Fitting an antibody to a patch of mixed charge

This site on a Bacteroidota 2-oxoacid:acceptor oxidoreductase alpha subunit sets acidic and basic side chains close together, across helices, loops and a strand. A binder that complements one charge risks repelling its neighbor, and any polar group it buries needs a partner to replace water.

The target sequence: MYGDKDDAELLIVGFGSTFGHLYSAMEELRAKGRKAAIAQFKYINPLPANTSEVLKRYPKVVVAEQNMGQLATYLRSKVDGFVPEQFNQVKGQPFVVSELVEAFGRMFTD

The starting antibody Fv: VH: QVQLQQSDAELVKPGASVKISCKASGYTFTNAQIHWVKQKPEQGLEWIGYIDLKDGNTKYNEKFKGKATLTADKSSSTAYMQLNSLTSEDSAVYFCKMRRPSYWGQGTTLTVSS VL: DIVMTQSQKFMSTSLGNRVSVTCKASQNVYSFFAWFQQKPGQSPKTLIYSIDRRASGVPDRFTGSGSGTDFTLTINNVQSEDLAEYFCQQNYDFPLTFGGGTKLEIK

This is the structural model for those sequences.
């Protein structure tokens, strides 16, 4: 867990090698005065014991992945009542930080 | 409901200081940045800065560094803006605004009269 | 500083008409863009945030659109209570900056 862990408006959830770009997007949002946190999974089977608590703590959660939503679907199957925002990118390229900032920025209330 | 109540209008002499208050009430203080905005008659809006009521962190517009000082009392959910070395250019309506949710105070009119 | 430009300072329209207020940013502000309404003698009120999302209690005849540097507030079916000044704002980078305002007159 990184960022504004106690008072984030947006939790960014990722898995594996996407961390660098997601972290950079979170830090840009925080530098502009937004409250954001990131939870990056290293392992998802089994999920960490506190996964449900963390995912339900924040008013808005986005699952960002470089596929059609496999992580989001998996988490919904394991965490009751969890329906996140999704940012799915199937380009065969790494995330572009500016695209993450634009997409995540729309998930904040003013 | 969230409400921002600002202190009453002020009439002051040049060179004096003034402290304007902004009391937040309601159920939405999980992320309480209080922003301050200046509006002169028939002119646009200028952002002065913000203070986070939770941790006291501030950010200032460089134009207002040295002119404005932002403070807060977390226990009363009140933000304050002190304006120093007042001149006629400081005569304006000053608003506080909560960022999340977005609510505006009623405004405090400051008149600096020689 | 990011300059926000509202090229029309005044606009006049009739009840029931559609009007559009435009705003241009001097650089990309992504989705960090809002519209405010200020009626005579009142404090500003947030109408639109994140380009196109209406604030609570704002009628659906107010819509926001645009991207990056070019933004539009559209008011459909203009009502008499829409007599106000409309300001754009970027909240992407510090200092936060506002457009110069557009005053809407209703005949």
């Amino acid at each position: 867990m990184y960022g504004d862990k106690d008072d984030a408006e947006l939790l960014i959830v990722g898995f594996g090698s996407t961390f660098g770009h997601l972290y950079s997007a979170m830090e840009e949002l925080r530098a502009k005065g937004r409250k954001a946190a990131i939870a990056q999974f290293k392992y998802i089977n089994p999920l960490p014991a506190n996964t449900s608590e963390v995912l339900k703590r924040y008013p808005k959660v986005v699952v960002a992945e470089q596929n059609m939503g496999q992580l989001a679907t998996y988490l919904r199957s394991k965490v009751d009542g969890f329906v996140p925002e999704q940012f799915n990118q199937v380009k065969g390229q790494p995330f572009v930080v500016s695209e993450l900032v634009e997409a995540f920025g729309r998930m904040f209330t003013d | 409901q969230v409400q921002l109540q600002q202190s009453d209008a002020e009439l002051v002499k040049p060179g004096a200081s003034v402290k304007i208050s902004c009391k937040a009430s309601g159920y939405t203080f999980t992320n309480a940045q209080i922003h301050w905005v200046k509006q002169k008659p028939e002119q646009g809006l200028e952002w002065i800065g913000y203070i986070d009521l939770k941790d006291g962190n501030t950010k200032y517009n460089e134009k207002f560094k040295g002119k404005a000082t932002l403070t807060a009392d977390k226990s009363s959910s009140t933000a304050y803006m002190q304006l120093n070395s007042l001149t006629s250019e400081d005569s304006a309506v000053y608003f506080c605004k909560m960022r999340r949710p977005s609510y505006w105070g009623q405004g405090t009119t400051l008149t600096v009269s020689s | 500083d990011i300059v926000m430009t509202q090229s029309q300072k005044f606009m006049s329209t009739s009840l029931g008409n559609r009007v559009s207020v435009t705003c241009k940013a001097s650089q990309n502000v992504y989705s960090f863009f809002a519209w405010f309404q200020q009626k005579p003698g009142q404090s500003p009120k947030t109408l639109i945030y994140s380009i196109d999302r209406r604030a609570s209690g704002v009628p659906d005849r107010f819509t926001g659109s645009g991207s990056g540097t070019d933004f539009t507030l559209t008011i459909n079916n203009v009502q008499s209570e829409d007599l106000a000044e409309y300001f754009c704002q970027q909240n992407y980078d510090f200092p936060l900056t506002f457009g110069g305002g557009t005053k809407l007159e209703i005949k």

H: and L: mark the antibody's heavy and light chains, each numbered sequentially; unprefixed residues belong to the target. All structures and binding outcomes here are computer predictions, not measurements. Each candidate builds on the current lead, initially the starting Fv.

1. In this binder, mutating H:tyrosine 50 to isoleucine, L:tyrosine 30 to glycine, L:aspartate 52 to glycine and L:asparagine 91 to isoleucine sharply reduces predicted binding. No reliable pose emerges. The new side chains cannot reproduce L:Tyr30's packing on Ser98 and Glu102, L:Asp52's salt bridge to Arg106, or L:Asn91's side-chain hydrogen bonding near Arg34 and Asp110. Any of these losses could matter.

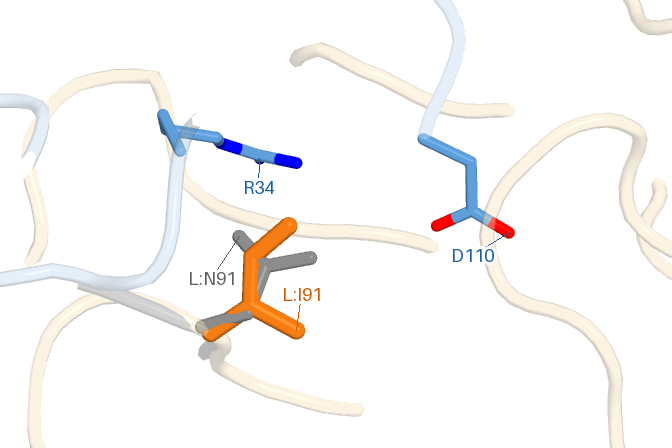
L:Asn91 to isoleucine near Arg34 and Asp110, with the old side chain gray, the new orange and target residues blue. Each close-up shows one of several predicted models, with close polar atoms joined by dashes; the text goes by what most predictions agree on, which may be fewer bonds.

2. Modeling suggests that, on mutating H:arginine 100 to proline in CDR-H3, the binder gains substantial affinity. Proline gives up a salt bridge to Glu9 but still packs there, while H:Arg99 keeps its own bridge and gains a hydrogen bond to Thr109's backbone. Proline may stiffen the loop in a useful shape. This becomes the current lead.

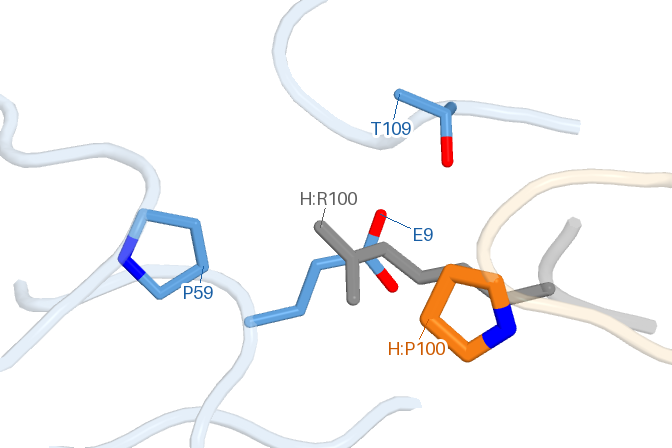
H:Arg100 to proline, with Glu9, Pro59 and Thr109.

3. The framework variant L:tyrosine 49 to leucine is a worse predicted binder than the current lead. Tyrosine packs against Thr109 and Asp110; leucine reaches only Asp110. A purely hydrocarbon side chain may suit this polar spot poorly.

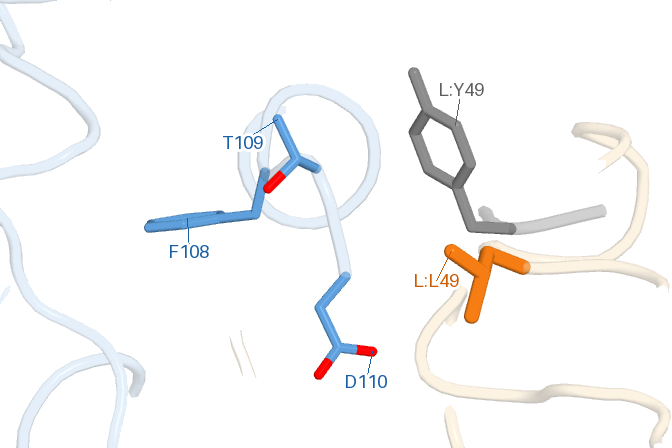
L:Tyr49 to leucine, with Phe108, Thr109 and Asp110.

4. Next come H:serine 102 to asparagine, L:phenylalanine 32 to tyrosine and L:tyrosine 49 to arginine: probably far looser than the current lead. The model cannot place the antibody confidently. H:Ser102 normally hydrogen-bonds to Asp110, and L:Phe32 nestles against Leu29, Arg34, Val101 and Gly105, where an added hydroxyl might not fit.

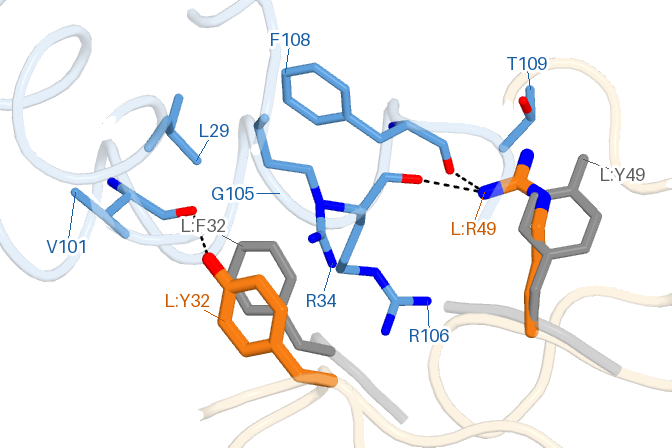
L:Phe32 to tyrosine and L:Tyr49 to arginine, with Leu29, Arg34, Val101, Gly105 and Thr109.

5. Mutating H:arginine 99 to serine and L:tyrosine 49 to arginine greatly weakens predicted binding. The pose is again uncertain. Serine cannot replace H:Arg99's salt bridge to Glu9, though L:Arg49, shared with the previous candidate, is also suspect.

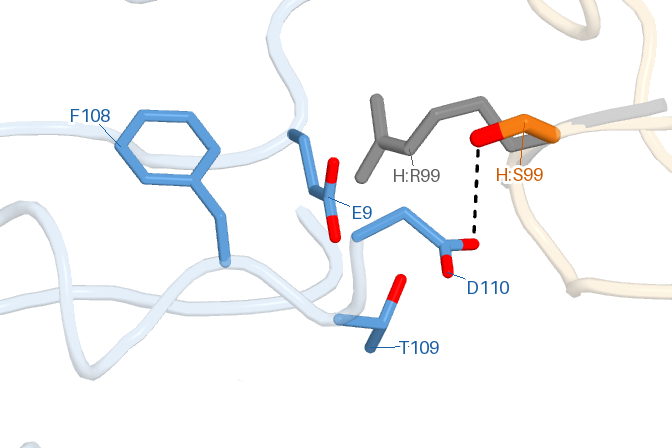
H:Arg99 to serine, with Glu9, Phe108, Thr109 and Asp110.

6. Here, mutating H:aspartate 52 to threonine and H:lysine 97 to aspartate cuts predicted binding steeply, leaving no dependable pose. The original residues form salt bridges to Lys35 and Asp110, respectively. Both bridges are forfeited, and H:Asp97 may also repel Asp110.

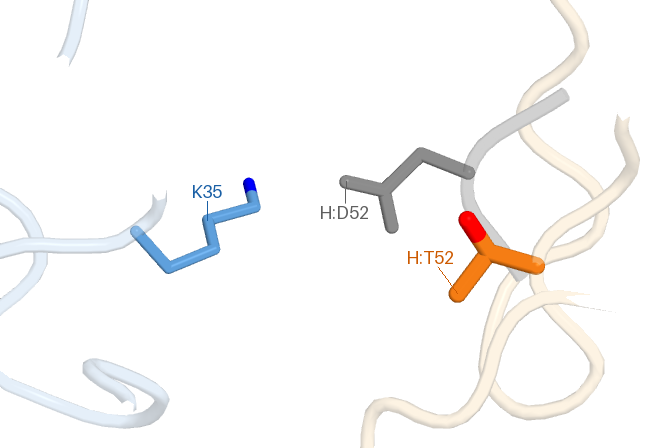
H:Asp52 to threonine, with Lys35.

7. Modeling suggests that with H:aspartate 52 to tryptophan, H:lysine 97 to asparagine and L:asparagine 91 to glutamate, the binder loses much of its affinity. No convincing complex forms. The same two bridges go, and L:Asn91, which hydrogen-bonds to Arg34, becomes an acid near Asp110. Blame cannot be divided among them.

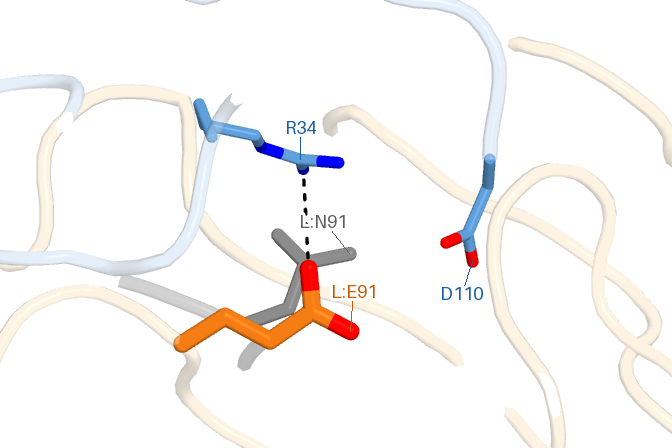
L:Asn91 to glutamate, with Arg34 and Asp110.

8. The variant with L:tyrosine 49 to aspartate and L:tyrosine 92 to tryptophan is a better predicted binder than the current lead. L:Asp49 trades packing on Thr109 for a hydrogen bond to Asp110's backbone, a polar contact leucine could not offer. In CDR-L3, L:Trp92 loses the hydrogen bond to Glu28 but packs on Val101 as well as Lys32. Either could explain the gain, and both carry forward.

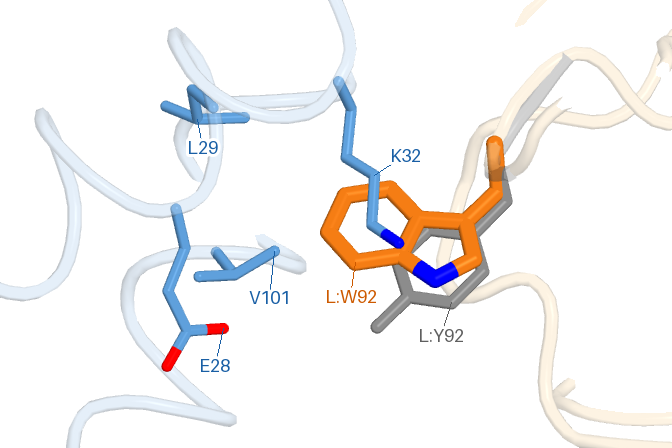
L:Tyr92 to tryptophan, with Glu28, Leu29, Lys32 and Val101.

9. Now take H:serine 102 to arginine and L:tyrosine 30 to phenylalanine: probably looser than the current lead. L:Phe30 preserves the packing on Ser98, Val101 and Glu102. H:Arg102 merely rests against Asp110, losing serine's hydrogen bonds without forming a salt bridge, which makes it the likelier cause.

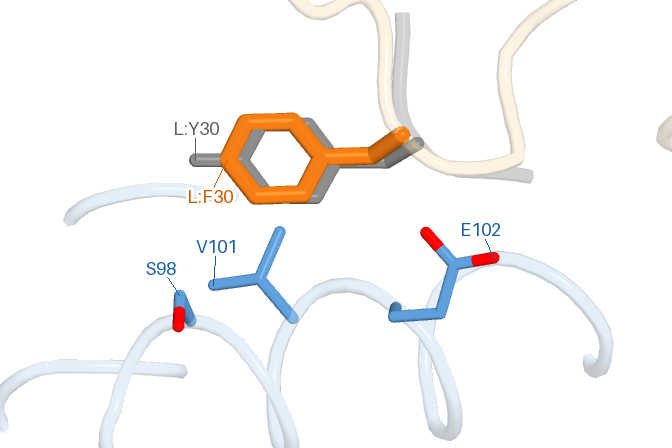
L:Tyr30 to phenylalanine, with Ser98, Val101 and Glu102.

10. Within CDR-H3, mutating H:arginine 99 to threonine weakens predicted binding. Threonine only grazes Thr109 and Asp110, losing the Glu9 salt bridge and the hydrogen bond to Thr109's backbone. Arginine's reach and charge apparently outweigh the cost of sitting near Arg34.

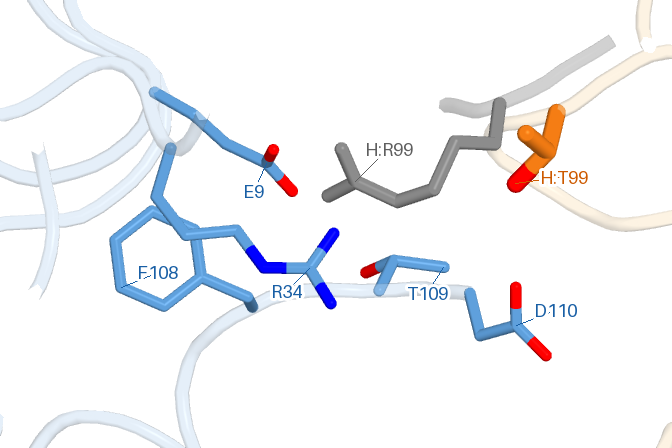
H:Arg99 to threonine, with Glu9, Arg34, Phe108, Thr109 and Asp110.

11. In this binder, mutating H:proline 101 to lysine, H:serine 102 to glycine, L:serine 31 to alanine and L:arginine 53 to lysine leaves predicted binding about the same. H:Lys101 and H:Gly102 both hydrogen-bond to Asp110 backbone to backbone. L:Ala31 and L:Lys53 shed hydrogen bonds to the backbone around Arg106. Gains and losses may cancel, and the current lead stays.

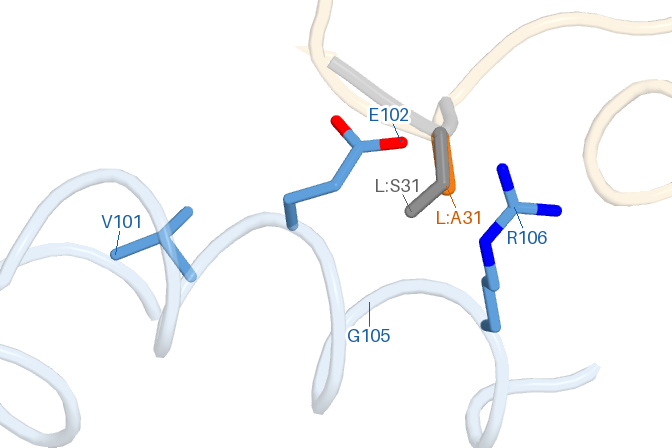
L:Ser31 to alanine, with Val101, Glu102, Gly105 and Arg106.

12. Modeling suggests that with H:arginine 99 to aspartate and L:tyrosine 30 to asparagine, affinity falls dramatically. The binding mode is unresolved. An acid now occupies a position facing Glu9 and Asp110, inviting repulsion, while L:30 loses the ring that lay against the target helix.

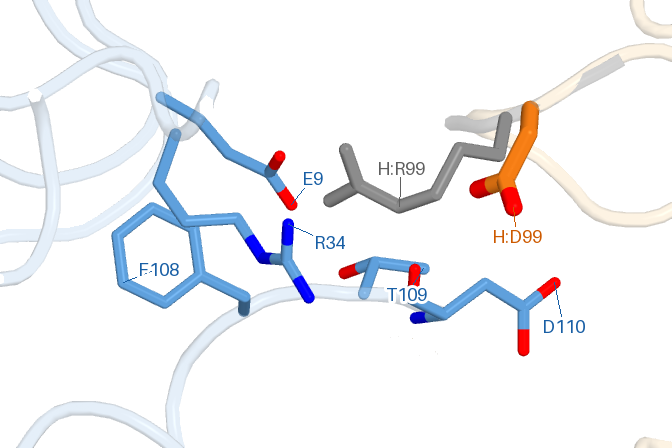
H:Arg99 to aspartate, with Glu9, Arg34, Phe108, Thr109 and Asp110.

13. The variant with H:aspartate 52 to tyrosine, L:serine 31 to alanine and L:alanine 55 to phenylalanine is predicted to bind better than the current lead. In CDR-H2, H:Tyr52 replaces the Lys35 salt bridge with packing and hydrogen-bonds to Gly33's backbone, plausibly because lysine's long hydrocarbon stem suits a ring. L:Ala31 still packs on Arg106, L:Phe55 brushes Thr109 and Asp110, and H:Arg99 gains a bridge to Asp110. All three mutations are kept.

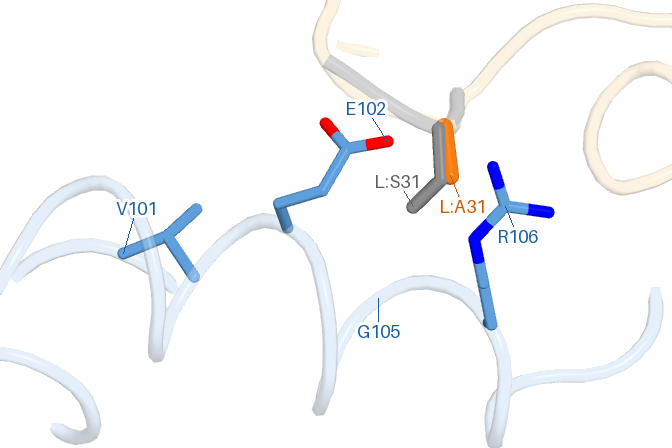
L:Ser31 to alanine, with Val101, Glu102, Gly105 and Arg106.

14. Consider H:tyrosine 52 to aspartate, L:aspartate 49 to tyrosine and L:tryptophan 92 to tyrosine: probably looser than the current lead. These reversions restore the Lys35 bridge and the Glu28 hydrogen bond. However, the hydrogen bonds from H:52 and L:49 to the target backbone disappear, as does H:Lys97's bridge to Asp110, which may tip the balance.

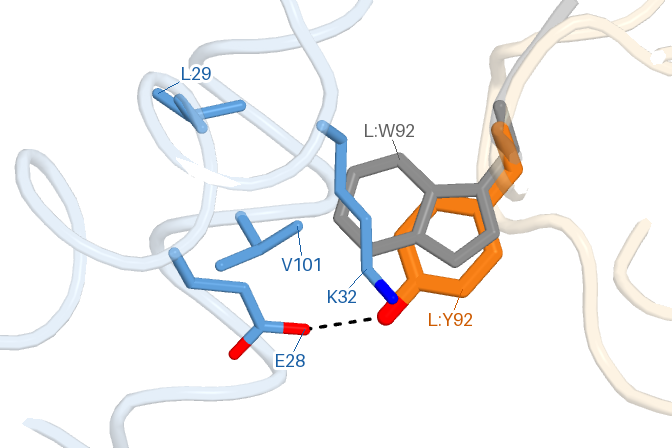
L:Trp92 to tyrosine, with Glu28, Leu29, Lys32 and Val101.

15. Mutating H:tyrosine 52 to tryptophan, H:aspartate 55 to serine, L:tryptophan 92 to tyrosine and L:leucine 96 to histidine strengthens predicted binding. H:Trp52 keeps the packing on Lys35 without the Gly33 bond, and H:Ser55 removes a negative charge near Asp7. L:Tyr92 regains Glu28, while L:His96 just skims Arg34. Less repulsion may help, though no mutation is isolated. This becomes the current lead, and suggests that H:Trp52 alone did not sink candidate 7.

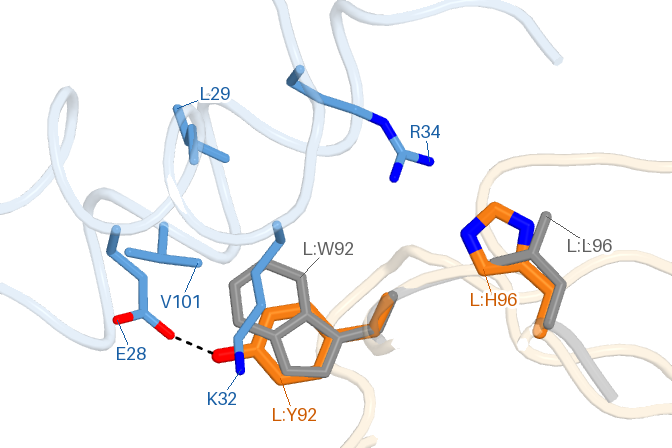
L:Trp92 to tyrosine and L:Leu96 to histidine, with Glu28, Leu29, Lys32, Arg34 and Val101.

16. Here, mutating L:phenylalanine 55 to leucine, L:aspartate 93 to methionine and L:phenylalanine 94 to valine sharply reduces predicted binding. L:Met93 cannot keep the salt bridge to Lys32, and L:Val94 swaps packing on that lysine for a backbone hydrogen bond. L:Leu55 makes no lasting contact. Heavy-chain contacts also shift, suggesting that a weaker hold on Lys32 lets the whole antibody slip.

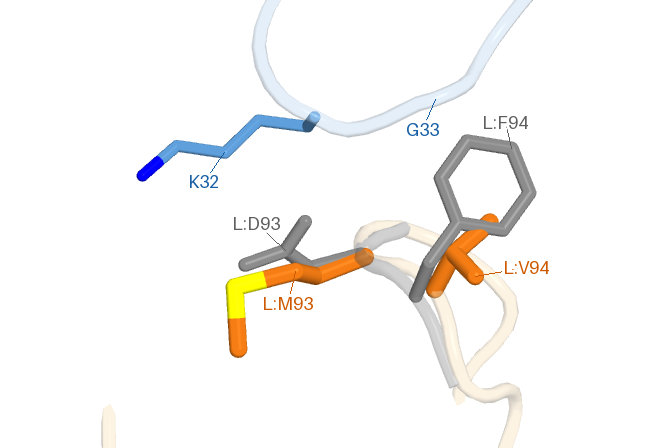
L:Phe94 to valine and L:Asp93 to methionine near Lys32 and Gly33, with the old binder laid onto the new pose.

Candidate 15 is the best overall, with a confidently modeled interface and far better predicted binding than the start.

Its sequence: VH: QVQLQQSDAELVKPGASVKISCKASGYTFTNAQIHWVKQKPEQGLEWIGYIWLKSGNTKYNEKFKGKATLTADKSSSTAYMQLNSLTSEDSAVYFCKMRPPSYWGQGTTLTVSS VL: DIVMTQSQKFMSTSLGNRVSVTCKASQNVYAFFAWFQQKPGQSPKTLIDSIDRRFSGVPDRFTGSGSGTDFTLTINNVQSEDLAEYFCQQNYDFPHTFGGGTKLEIK

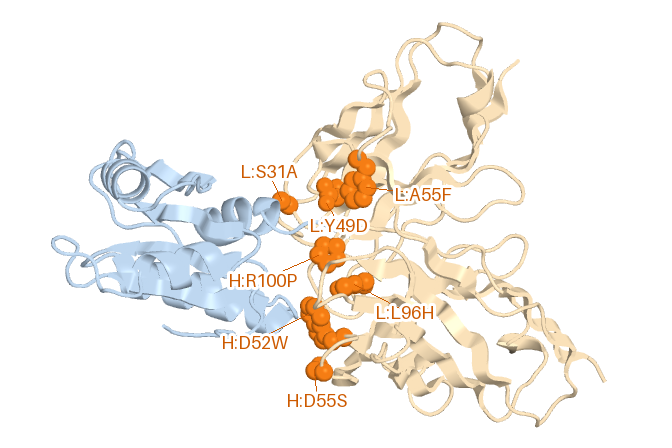
The final complex, with the target pale blue, the binder pale orange and side chains that differ from the start as orange spheres.

For this target, the predictions favor a firm polar grip on Glu9 and Asp110: arginine at H:99, lysine at H:97, and small hydrogen-bonding residues at H:102 and L:49. Proline at H:100 is the one mutation shown to help on its own.

Elsewhere, they favor rings against helix surfaces and lysine stems: L:Tyr30 over Ser98 to Glu102, L:Phe32 by Leu29, tyrosine or tryptophan at H:52 against Lys35, and L:Tyr92 and L:Phe94 around Lys32. The best design also retains L:Asp93 for Lys32, L:Asp52 for Arg106 and L:Asn91 for Arg34, although these are only ever changed in combination.

They disfavor shortening H:Arg99 or placing leucine at L:49. More tentatively, they argue against acids at H:97 or H:99, arginine at L:49 or H:102, and stripping the charge and ring that hold Lys32.